Student: The target is probable nicotinate-nucleotide adenylyltransferase, a bacterial protein, and the binder is a nanobody, numbered sequentially along its chain.
Target sequence: MGSKRIGLFGGSFNPVHLGHLRAALEVRIAFELDTVLMIPSARPPHKPAKSMAPAADRLEMVRLATSATPEILESDMELNRPGLSYTVETIERFQAGVTDTTVFLIIGLDAFREYDTWHRYPDLFRLVPIIVLLRPGKKIVDLPGAGRLIKKQLASDISDQYRFDPSSSSLVHPDLKPVHILEVTRLNISSSHIRRLVKNNISIQFLVPEPVNQYIAKQGFYQ
Starting nanobody, the first incumbent: QVQLVESGGGLVRTGGSLRLSCAASGSNLGSLDFKWYRQAPGLQREWIATITFSGRKAYASSVEGRFTGSRENEETVYLYLNNLEPEDTAVYYCEVLNQSPLAFYWGQGTQVTVSS

Co-folded model of the target and the binder:
């Protein structure tokens, strides 16, 4: 009953879709995580309020989507503390209450690129290893290119001592926590595309798990 | 600080039933996820059931159909062990994940012994 390895996977999940689920599974396997917590944000800062399903319903959709996968769980962690509360403050509280658990922060490349907007963002690199998700086949960014991009950003904002280690696909530092890069199976699925299909009365079957599809229809979201 | 109290283990005959319980208490309890594990002598610990704060339940294939979890309230769960076989003999452990503040807790375990 000793050490645990846990991944914190934040996102709007508006709605959760097969792309999110596939990524969560691949991160769990690649990093040998005991649990991945999928954490819907309370209020994503970049989206109009009327295009957003309520936070409790986004949590329910994650629950429905992951019900058959005991290692991938929904989390209400951010719903009770809105904003960026699972970042630095959440990690500090976690470390104070846990003695034998390794925490990984799981984030997409797009969101990682905006880390300079997060409260106390420099402390994050002292506290937690980060796993940056990279979609394979993007024309602009492959894994070596992502490594160079992230190294340049970290050198500007955090430290110029990060080195890319190709054997681990990670940016490593002598004193700070690593930034890992993971290419995941690319499913060309986006929540914004799903929301447009619903608005136009076009089926979203096979883009989300069927219980999520039925939940959206029953609740009338995204109309 | 969270404390777990497990109970309900004991000796039963093949085909018998037991009810295990796990109760969490303490301060700073958020939403609680409960997991059940068992460990037979000389074997690795085996996950057997999960009961989440939202009521989601999952079972290992080795026990599905025979074991049933239920949630009495936000801090207490039961595991009903039915149609027990000698191979179910193990120490049964409860693990709790407190969602906020994020922490794991373990019980001391309760012995289940199934006689042939």
């Amino acid at each position: 009953m000793g050490s645990k390895r846990i991944g914190l996977f934040g996102g709007s999940f508006n709605p959760v879709h097969l792309g999110h689920l596939r990524a969560a599974l691949e991160v769990r396997i690649a990093f040998e995580l005991d649990t991945v917590l999928m954490i819907p944000s309370a209020r994503p800062p970049h989206k109009p309020a009327k295009s957003m399903a309520p936070a409790a319903d986004r949590l329910e959709m994650v629950r429905l989507a992951t019900s058959a996968t005991p290692e991938i769980l929904e989390s209400d962690m951010e719903l009770n503390r809105p904003g960026l509360s699972y970042t630095v403050e959440t990690i500090e509280r976690f470390q104070a209450g846990v003695t034998d658990t390794t925490v990984f922060l799981i984030i997409g490349l797009d969101a990682f690129r905006e880390y300079d907007t997060w409260h106390r963002y420099p402390d994050l690199f002292r506290l937690v290893p980060i796993i940056v998700l990279l979609r394979p086949g993007k024309k602009i960014v492959d894994l070596p290119g992502a490594g160079r991009l992230i190294k340049k950003q970290l050198a500007s904002d955090i430290s110029d001592q990060y080195r890319f280690d190709p054997s681990s696909s990670s940016l490593v530092h002598p004193d700070l926590k690593p930034v890992h890069i993971l290419e995941v199976t690319r499913l060309n699925i986006s929540s914004s595309h799903i929301r447009r299909l619903v608005k136009n009365n076009i089926s979203i079957q096979f883009l989300v798990p069927e219980p999520v599809n039925q939940y959206i229809a029953k609740q009338g979201f995204y109309q | 600080q969270v404390q777990l109290v497990e109970s309900g283990g004991g000796l039963v005959r093949t085909g018998g039933s037991l009810r295990l319980s796990c109760a969490a208490s303490g301060s700073n309890l958020g939403s609680l996820d409960f997991k059940w594990y068992r460990q037979a002598p000389g074997l690795q610990r085996e996950w057997i059931a999960t009961i989440t704060f939202s009521g989601r339940k999952a079972y290992a294939s080795s026990v599905e159909g025979r074991f049933t979890g239920s949630r009495e309230n936000e801090e207490t769960v039961y595991l009903y062990l039915n149609n027990l076989e000698p191979e179910d003999t193990a120490v049964y452990y409860c693990e709790v994940l407190n969602q906020s503040p994020l922490a794991f807790y373990w019980g001391q375990g309760t012995q289940v012994t199934v006689s042939s």
The structures are computed, and so are the binding effects: plausible, but not measured.
The first mutant carries Phe53→Tyr + Ala58→Ser, both in CDR2. How does it fare?

Tutor: It is predicted to bind more weakly, so the starting design stays the incumbent. The binder's Phe53 packs against the target's Leu59, Glu74 and Asp76. Tyr53 keeps the two acidic residues but loses Leu59, perhaps because its polar hydroxyl suits that greasy side chain less well. Residue 58 only grazes the target's Pro70, as Ala or as Ser. The swaps come together, so neither can be blamed alone.

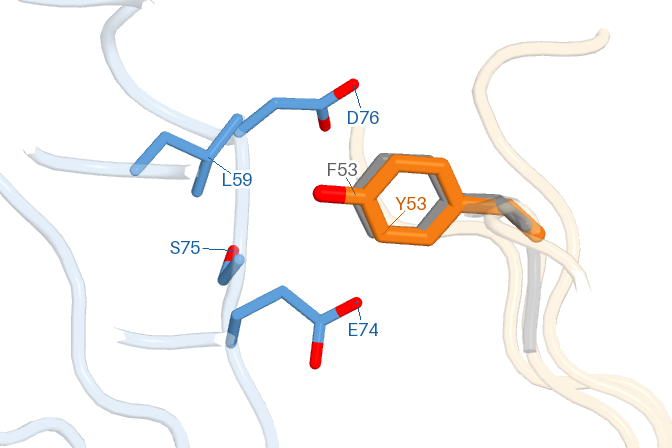
Phe53→Tyr, with the old side chain in gray, the new one in orange and the target's Leu59, Glu74, Ser75 and Asp76 in blue. Only one of the repeated predictions is pictured each time, with dashes for its possible hydrogen bonds; some don't hold up in repeat predictions, and the text doesn't count them.

Student: The next mutant, again built on the starting design, has Ser31→His in CDR1 + Pro101→Thr in CDR3. What happens to binding?

Tutor: Predicted affinity increases by a large margin, and this mutant becomes the incumbent. Yet the swapped positions change little: Ser31 hydrogen-bonds to the target's Asp76, and so does His31. Pro101 has no steady contact, and Thr101 just brushes Phe94. The clearer differences lie elsewhere in the binder, where Asp33 now packs on Leu73, Leu97 on Ile6 and Gln99 on Leu37. That added packing probably contributes, but the contacts don't show which swap brings it about.

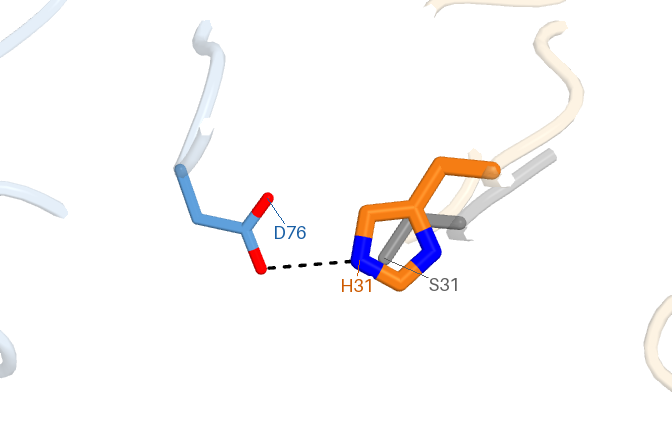
Ser31→His beside the target's Asp76.

Student: On that incumbent, Gly30→Ser in CDR1 joins Phe53→Tyr in CDR2. Does position 53 behave as it did before?

Tutor: No, this time the mutant is predicted to bind more tightly, a plain gain, and it takes over as the incumbent. In the design it is built on, Phe53 already touches only Glu74 and Asp76, so there is no Leu59 contact left to lose. Tyr53 packs on both, adds Ser75, and hydrogen-bonds to the backbone of Asp76. A polar aromatic side chain plausibly suits this mixed, acidic patch. Residue 30 has no steady contact before or after, though its share in the gain is untested.

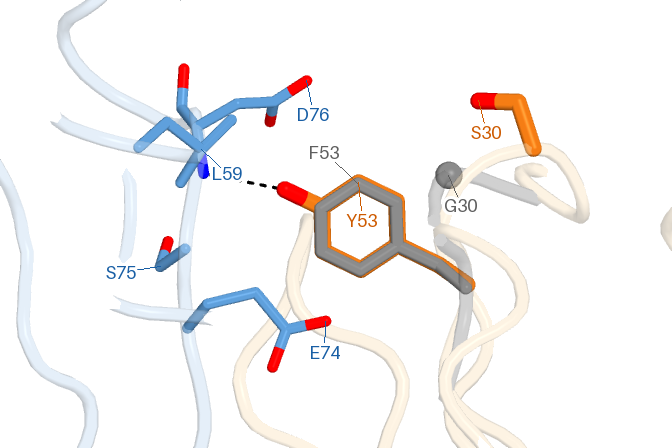
Phe53→Tyr and Gly30→Ser, with the target's Leu59, Glu74, Ser75 and Asp76.

Student: Now His31→Lys in CDR1 + Gly55→Tyr in CDR2. Lys31 would put a full positive charge near Asp76. What is the result?

Tutor: Predicted affinity decreases, and the incumbent stays. Lys31 does form a salt bridge with the target's Asp76 in place of the histidine's hydrogen bond. Gly55 grazes Arg63, while Tyr55 finds no steady contact at all. Meanwhile Thr52 loses its hydrogen bond to Glu74, Tyr53 its packing on Glu74, and Arg56 its bond to the backbone of Ser67. The new charge pair apparently doesn't make up for those losses, whichever swap causes them.

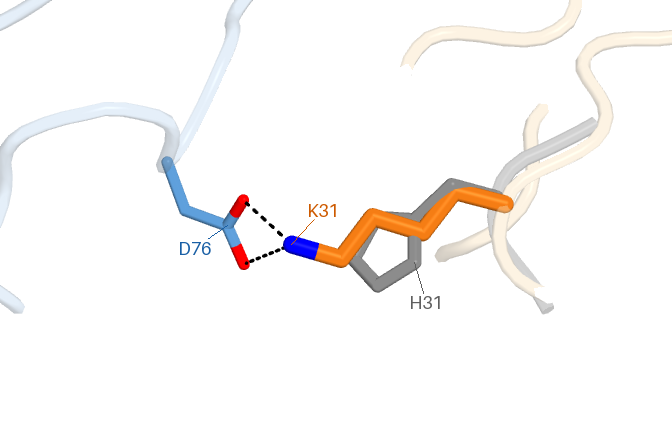
His31→Lys beside the target's Asp76.

Student: Staying in CDR2, the next mutant has Tyr53→Val + Ala58→Gly. What does that do?

Tutor: It is predicted to bind more weakly, so nothing is carried forward. Tyr53 packs on Glu74, Ser75 and Asp76 and bonds to the backbone of Asp76; Val53 has no steady contact. Valine is smaller and its side chain cannot hydrogen-bond, which likely explains that local loss. His31 also drops its bond to Asp76. Arg56 picks up bonds to Thr66 and to the backbone of Thr69, while losing the one to Ser67's backbone, and Ser54 now packs on Glu74. Residue 58 merely grazes Ser67 either way.

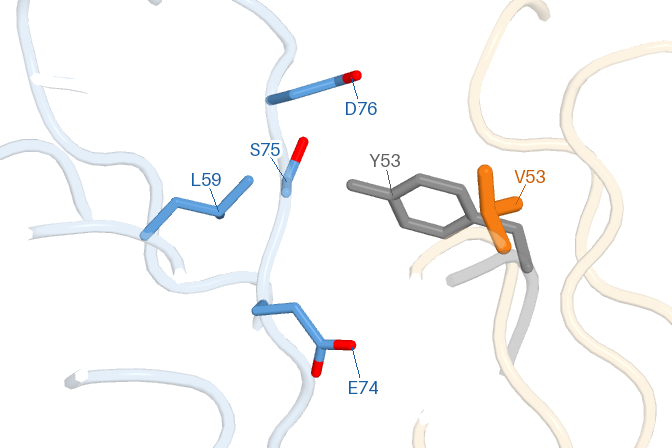
Tyr53→Val, with the target's Leu59, Glu74, Ser75 and Asp76.

Student: What about two tyrosines in CDR3, Ser100→Tyr + Phe104→Tyr?

Tutor: A decrease in predicted affinity, so the incumbent holds. The contacts don't explain this one. Phe104 packs on the target's Lys4; Tyr104 packs on Lys4 and Ile6 and also hydrogen-bonds to Thr35, which looks like an improvement. Ser100 grazes Arg93 and Phe94, whereas Tyr100 makes equally faint contact with a different set, Asp76, Met77, Asn80 and Arg81. Arg56 trades a backbone bond at Ser67 for bonds to Thr66 and the backbone of Thr69. A richer contact list is no guarantee of a better prediction.

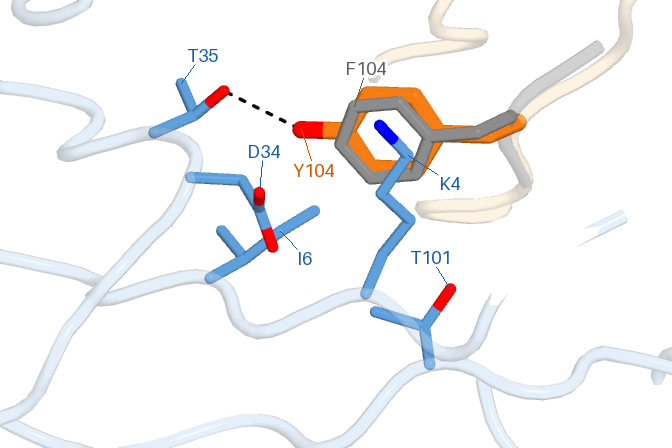
Phe104→Tyr, with the target's Lys4, Ile6, Asp34, Thr35 and Thr101.

Student: Next come four swaps: Ser30→Gly + His31→Asn in CDR1, Lys57→Thr in CDR2 and Thr101→Pro in CDR3. How does the mutant compare?

Tutor: It is predicted to bind far more weakly, and the incumbent is kept. Asn31 still hydrogen-bonds to Asp76, so that contact alone doesn't account for the drop. Residue 30 has no steady partner in either form, Lys57 gives up only a faint touch on Ser67, and residue 101 moves from grazing Phe94 to grazing Arg93. Ser54 gains packing on Arg63. The visible losses are Thr52's bond to Glu74 and the bond from Leu102's backbone to the target's own Thr101. With four swaps at once, the cause stays open.

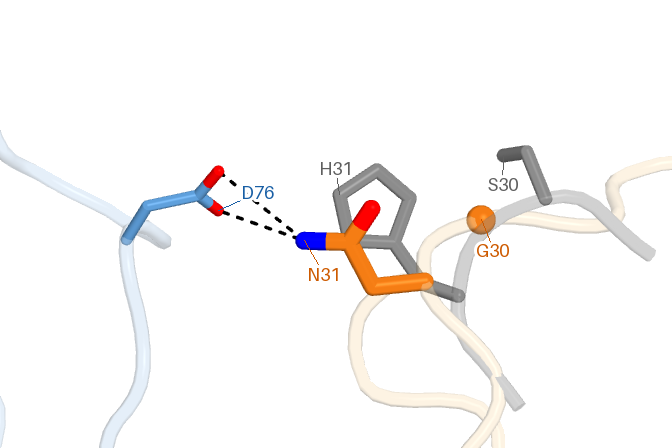
His31→Asn and Ser30→Gly, with the target's Asp76.

Student: And Asp33→Tyr in CDR1 + Leu97→Met in CDR3?

Tutor: Predicted affinity falls steeply; the incumbent is unchanged. Locally both swaps look productive. Asp33 packs on Leu73, while Tyr33 packs on Leu37 and Leu73 and bonds to the backbone of Glu74. Met97 keeps Ile6 and adds Leu37. Arg56 and Gln99 gain hydrogen bonds too. But Lys35 loses its bond to the backbone of Pro70, Thr52 its bond to Glu74, and Tyr53 its packing on Glu74. Perhaps the much larger side chain at 33 unsettles its neighbors, though the pair is never separated.

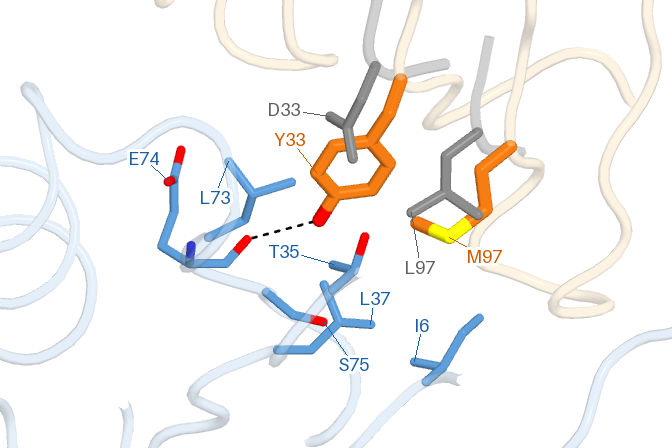
Asp33→Tyr and Leu97→Met, with the target's Ile6, Thr35, Leu37, Leu73, Glu74 and Ser75.

Student: The next mutant spreads its swaps out: His31→Asn + Lys35→Ser in CDR1, Ser54→Gln in CDR2 and Leu102→Tyr in CDR3. What comes of it?

Tutor: It is predicted to bind much more weakly, and the model cannot place it reliably on the target, so there are no new contacts to read. What is at stake is clear from the incumbent. His31 bonds to Asp76, Lys35 to the backbone of Pro70, and Ser54 to Arg63 and Glu74. Leu102 packs among Ile6, Phe94 and Val103. A bulkier, more polar tyrosine may fit poorly in that greasy setting, but any of the four could be responsible.

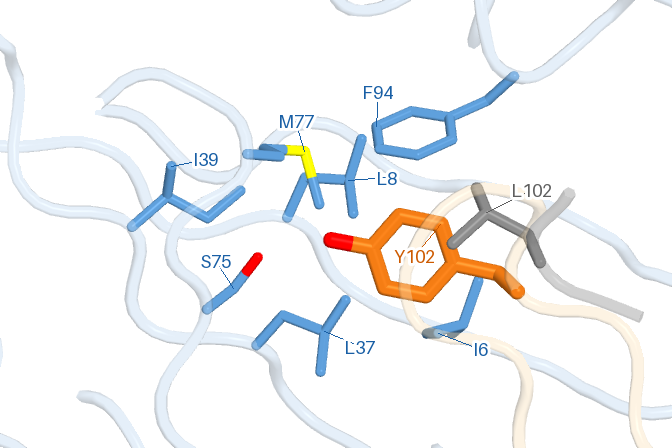
Leu102→Tyr laid onto the earlier design's pose, near the target's Ile6, Leu8, Leu37, Ile39, Ser75, Met77 and Phe94.

Student: Back in CDR2, consider Thr52→Lys + Tyr53→Phe. Lysine should like Glu74, shouldn't it?

Tutor: It does reach Glu74, yet predicted affinity drops sharply and the incumbent remains. Thr52 hydrogen-bonds to Glu74 and packs on it; Lys52 forms a salt bridge there and also packs on Leu73. Phe53, lacking the hydroxyl, keeps only its packing on Asp76. The wider cost falls on Arg56, which loses its bonds to the backbone of Thr66, Ser67 and Ile72. A second positive charge nearby may disturb that arginine, though the Phe swap could contribute.

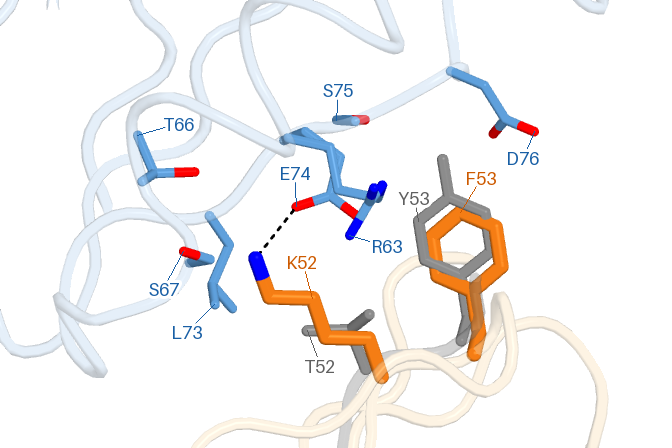
Thr52→Lys and Tyr53→Phe, with the target's Arg63, Thr66, Ser67, Leu73, Glu74, Ser75 and Asp76.

Student: In CDR3, Leu102→Tyr returns, now with Phe104→Arg. What is the outcome?

Tutor: Much weaker predicted binding, and once more no trustworthy placement of the complex. The incumbent stands. Leu102 packs on Ile6, Phe94 and Val103, and Phe104 lies against Lys4. Putting arginine at 104 sets positive charge near positive charge, a likely source of repulsion. Tyr102 now appears in two poorly predicted mutants, but never by itself.

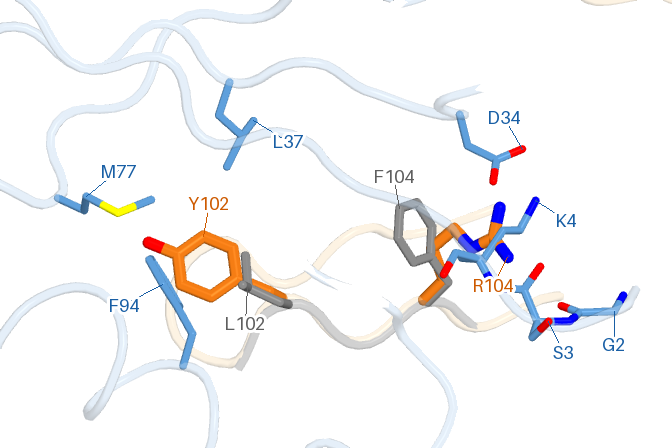
Leu102→Tyr and Phe104→Arg laid onto the earlier design's pose, near the target's Gly2, Ser3, Lys4, Asp34, Leu37, Met77 and Phe94.

Student: Then a mutant with four CDR2 swaps: Thr50→Asn + Ser54→Thr + Lys57→Thr + Ala58→Leu. How does it do?

Tutor: It is predicted to bind more tightly, a plain gain, and becomes the incumbent. Thr50 only grazes Pro70 and Leu73; Asn50 packs on Pro70 and bonds to its backbone. Thr54 keeps the bonds to Arg63 and Glu74 and packs on both. Leu58 replaces a faint touch on Ser67 with packing on Ala68, Thr69 and Pro70, where a larger nonpolar side chain plausibly helps. Thr57 has no steady contact, and Arg56 loses its bond to Ser67's backbone. The four swaps share the credit.

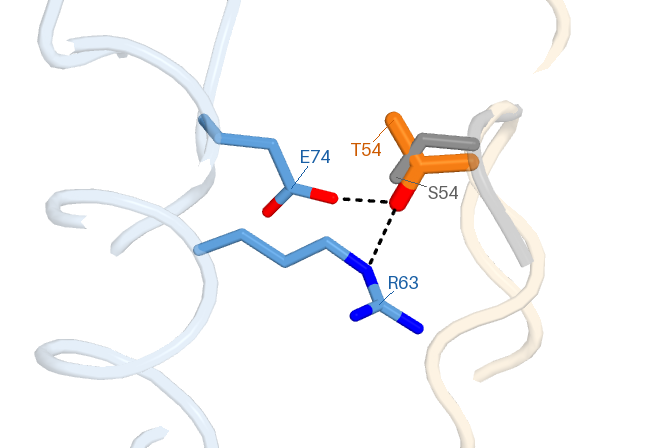
Ser54→Thr, with the target's Arg63 and Glu74.

Student: On this new incumbent, try Asp33→Ser in CDR1 with Thr101→Tyr + Leu102→Pro + Phe104→Met in CDR3.

Tutor: Predicted affinity decreases greatly, and the swaps are dropped. The whole binder shifts on the target. Ser33 loses Leu73, Tyr101 packs on Arg93, and Met104 packs on Lys4 and Ile6. Pro102 keeps Phe94 but exchanges Leu8 and Val103 for Leu37 and Met77, and the backbone bond to the target's Thr101 goes. His31, Thr52 and Tyr53 lose contacts with the acidic patch. In the new position, the binder's Arg45 nears Lys4 and its Arg56 nears Arg63, so like charges probably add to the penalty.

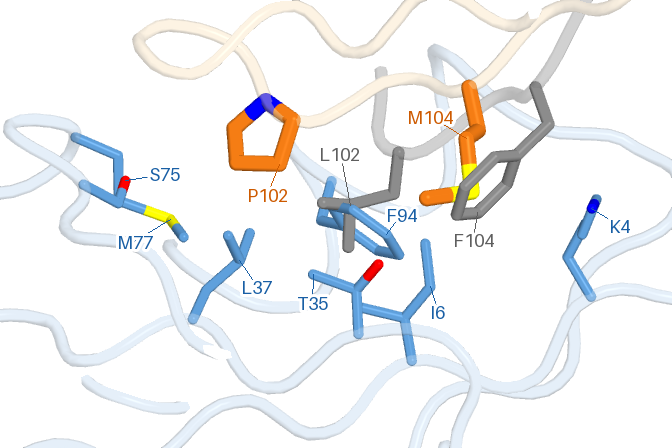
Leu102→Pro and Phe104→Met, with the target's Lys4, Ile6, Thr35, Leu37, Ser75, Met77 and Phe94.

Student: What if CDR3 gets larger aromatics, Leu97→Phe + Ser100→Tyr?

Tutor: The mutant is predicted to bind far more weakly, so the incumbent stays. Phe97 keeps Ile6 and adds Leu37, while Tyr100 merely grazes Thr90 where Ser100 had no steady contact. Around them, Leu102 loses Leu8, and Phe104 trades the target's Thr101 for Ile6. The added bulk may be crowding its neighbors, but these modest shifts don't fully explain so large a drop.

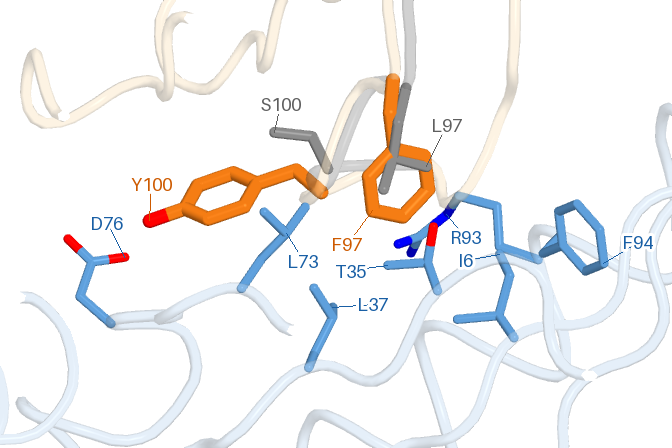
Leu97→Phe and Ser100→Tyr, with the target's Ile6, Thr35, Leu37, Leu73, Asp76, Arg93 and Phe94.

Student: Now Arg56→Ile in CDR2 + Leu97→Tyr in CDR3?

Tutor: Predicted affinity collapses, with no dependable pose, and the incumbent is retained. Arg56 has a salt bridge with Glu74, bonds to the backbone of Thr66 and Ile72, and packing on Arg63 and Ser67. Isoleucine has neither the charge nor the polar groups to replace these, a likely part of the problem. Leu97, which packs on Ile6, changes as well, so the blame is shared.

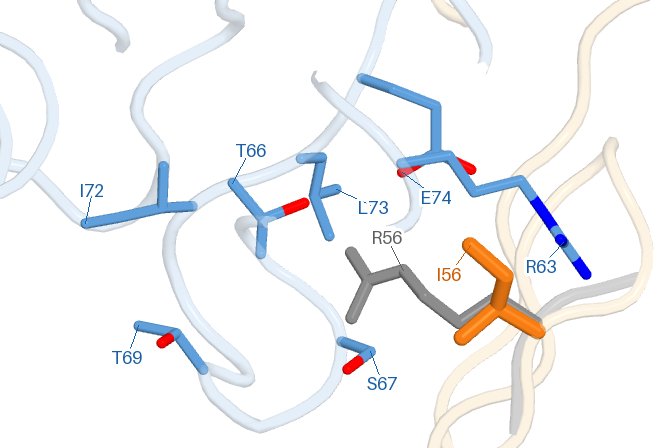
Arg56→Ile laid onto the earlier design's pose, near the target's Arg63, Thr66, Ser67, Thr69, Ile72, Leu73 and Glu74.

Student: And Tyr53→Leu + Arg56→Leu, both in CDR2?

Tutor: Again a large predicted loss, and no change of incumbent. Here the pose can be read. Leu53 just grazes Glu74, and Leu56 keeps only packing on Ser67. Thr52 and Thr54 also lose their hydrogen bonds to Glu74. Two nonpolar side chains seem a poor match for this charged, polar patch, though the swaps aren't tested apart.

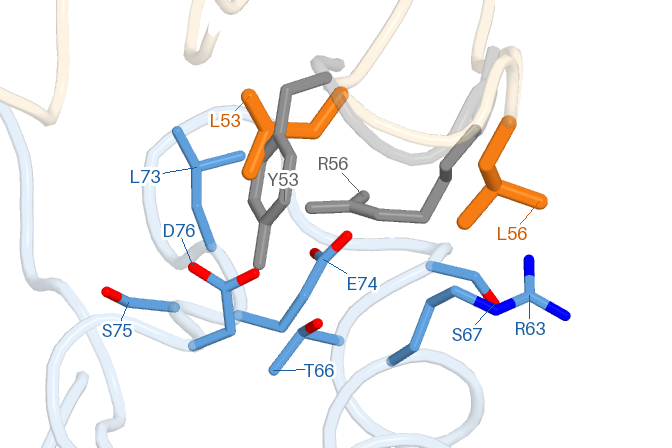
Arg56→Leu and Tyr53→Leu, with the target's Arg63, Thr66, Ser67, Leu73, Glu74, Ser75 and Asp76.

Student: One more mutant: Thr52→Asn in CDR2 with Glu95→Leu + Thr101→Ile + Leu102→Met in CDR3.

Tutor: It is predicted to bind far more weakly, without a reliable pose, and the incumbent survives. Glu95 forms a salt bridge with the target's Lys4, which leucine cannot do; that is a plausible cause. Thr52's bond to Glu74 and Leu102's packing on Leu8, Phe94 and Val103 are also put at risk, while Thr101 only grazes Phe94. Nothing separates the four.

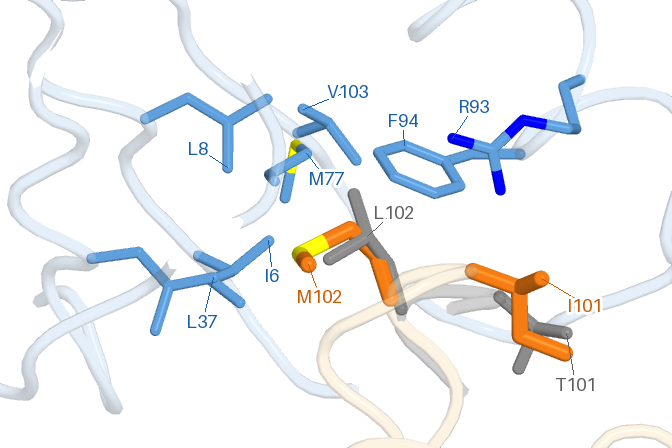
Leu102→Met and Thr101→Ile laid onto the earlier design's pose, near the target's Ile6, Leu8, Leu37, Met77, Arg93, Phe94 and Val103.

Student: So which design ends up best?

Tutor: The mutant with the four CDR2 swaps, which also carries His31, Thr101, Ser30 and Tyr53 from earlier. It is predicted to bind far more tightly than the starting design.
Final sequence: QVQLVESGGGLVRTGGSLRLSCAASGSNLSHLDFKWYRQAPGLQREWIANITYTGRTLYASSVEGRFTGSRENEETVYLYLNNLEPEDTAVYYCEVLNQSTLAFYWGQGTQVTVSS

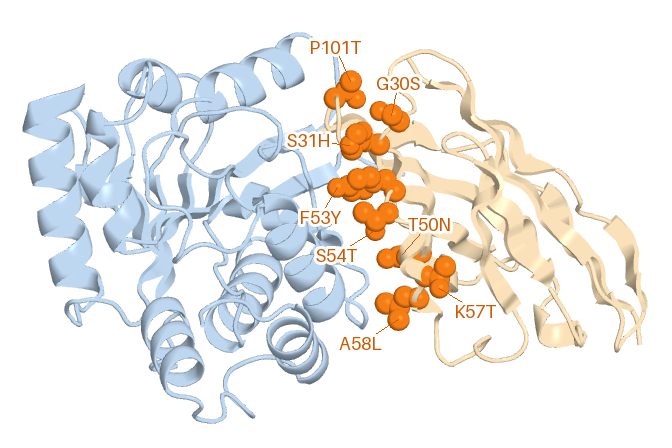
The whole final complex, with the target in pale blue, the binder in pale orange and the side chains that differ from the start as orange spheres.

Student: What does this target want from a binder?

Tutor: The predictions favor a polar, partly charged CDR2 against the target's Glu74 to Asp76 stretch. Arg56 looks central: both nonpolar replacements come with large losses, each alongside another swap. Tyr53 suits the final setting better than Phe, Val or Leu appear to, although the same tyrosine accompanies a loss in the starting design. A small hydrogen-bonding Thr52 is favored over Lys or Asn, and His31 over Lys or Asn, again only from combined swaps. Near Pro70, Asn50 and a nonpolar Leu58 belong to the winning set.

In CDR3, the predictions favor keeping Leu97 and Leu102 against the target's greasy surface, since every replacement tried there sits in a much weaker mutant. Phe104 is best left aromatic and uncharged, though even Tyr accompanies a loss. Glu95 is worth keeping opposite Lys4, and Asp33 is better left alone.

What to avoid, then, is nonpolar side chains facing the acidic patch, positive charge near Lys4, and extra bulk at 97 or 100. An added contact or salt bridge is not enough if neighboring contacts give way.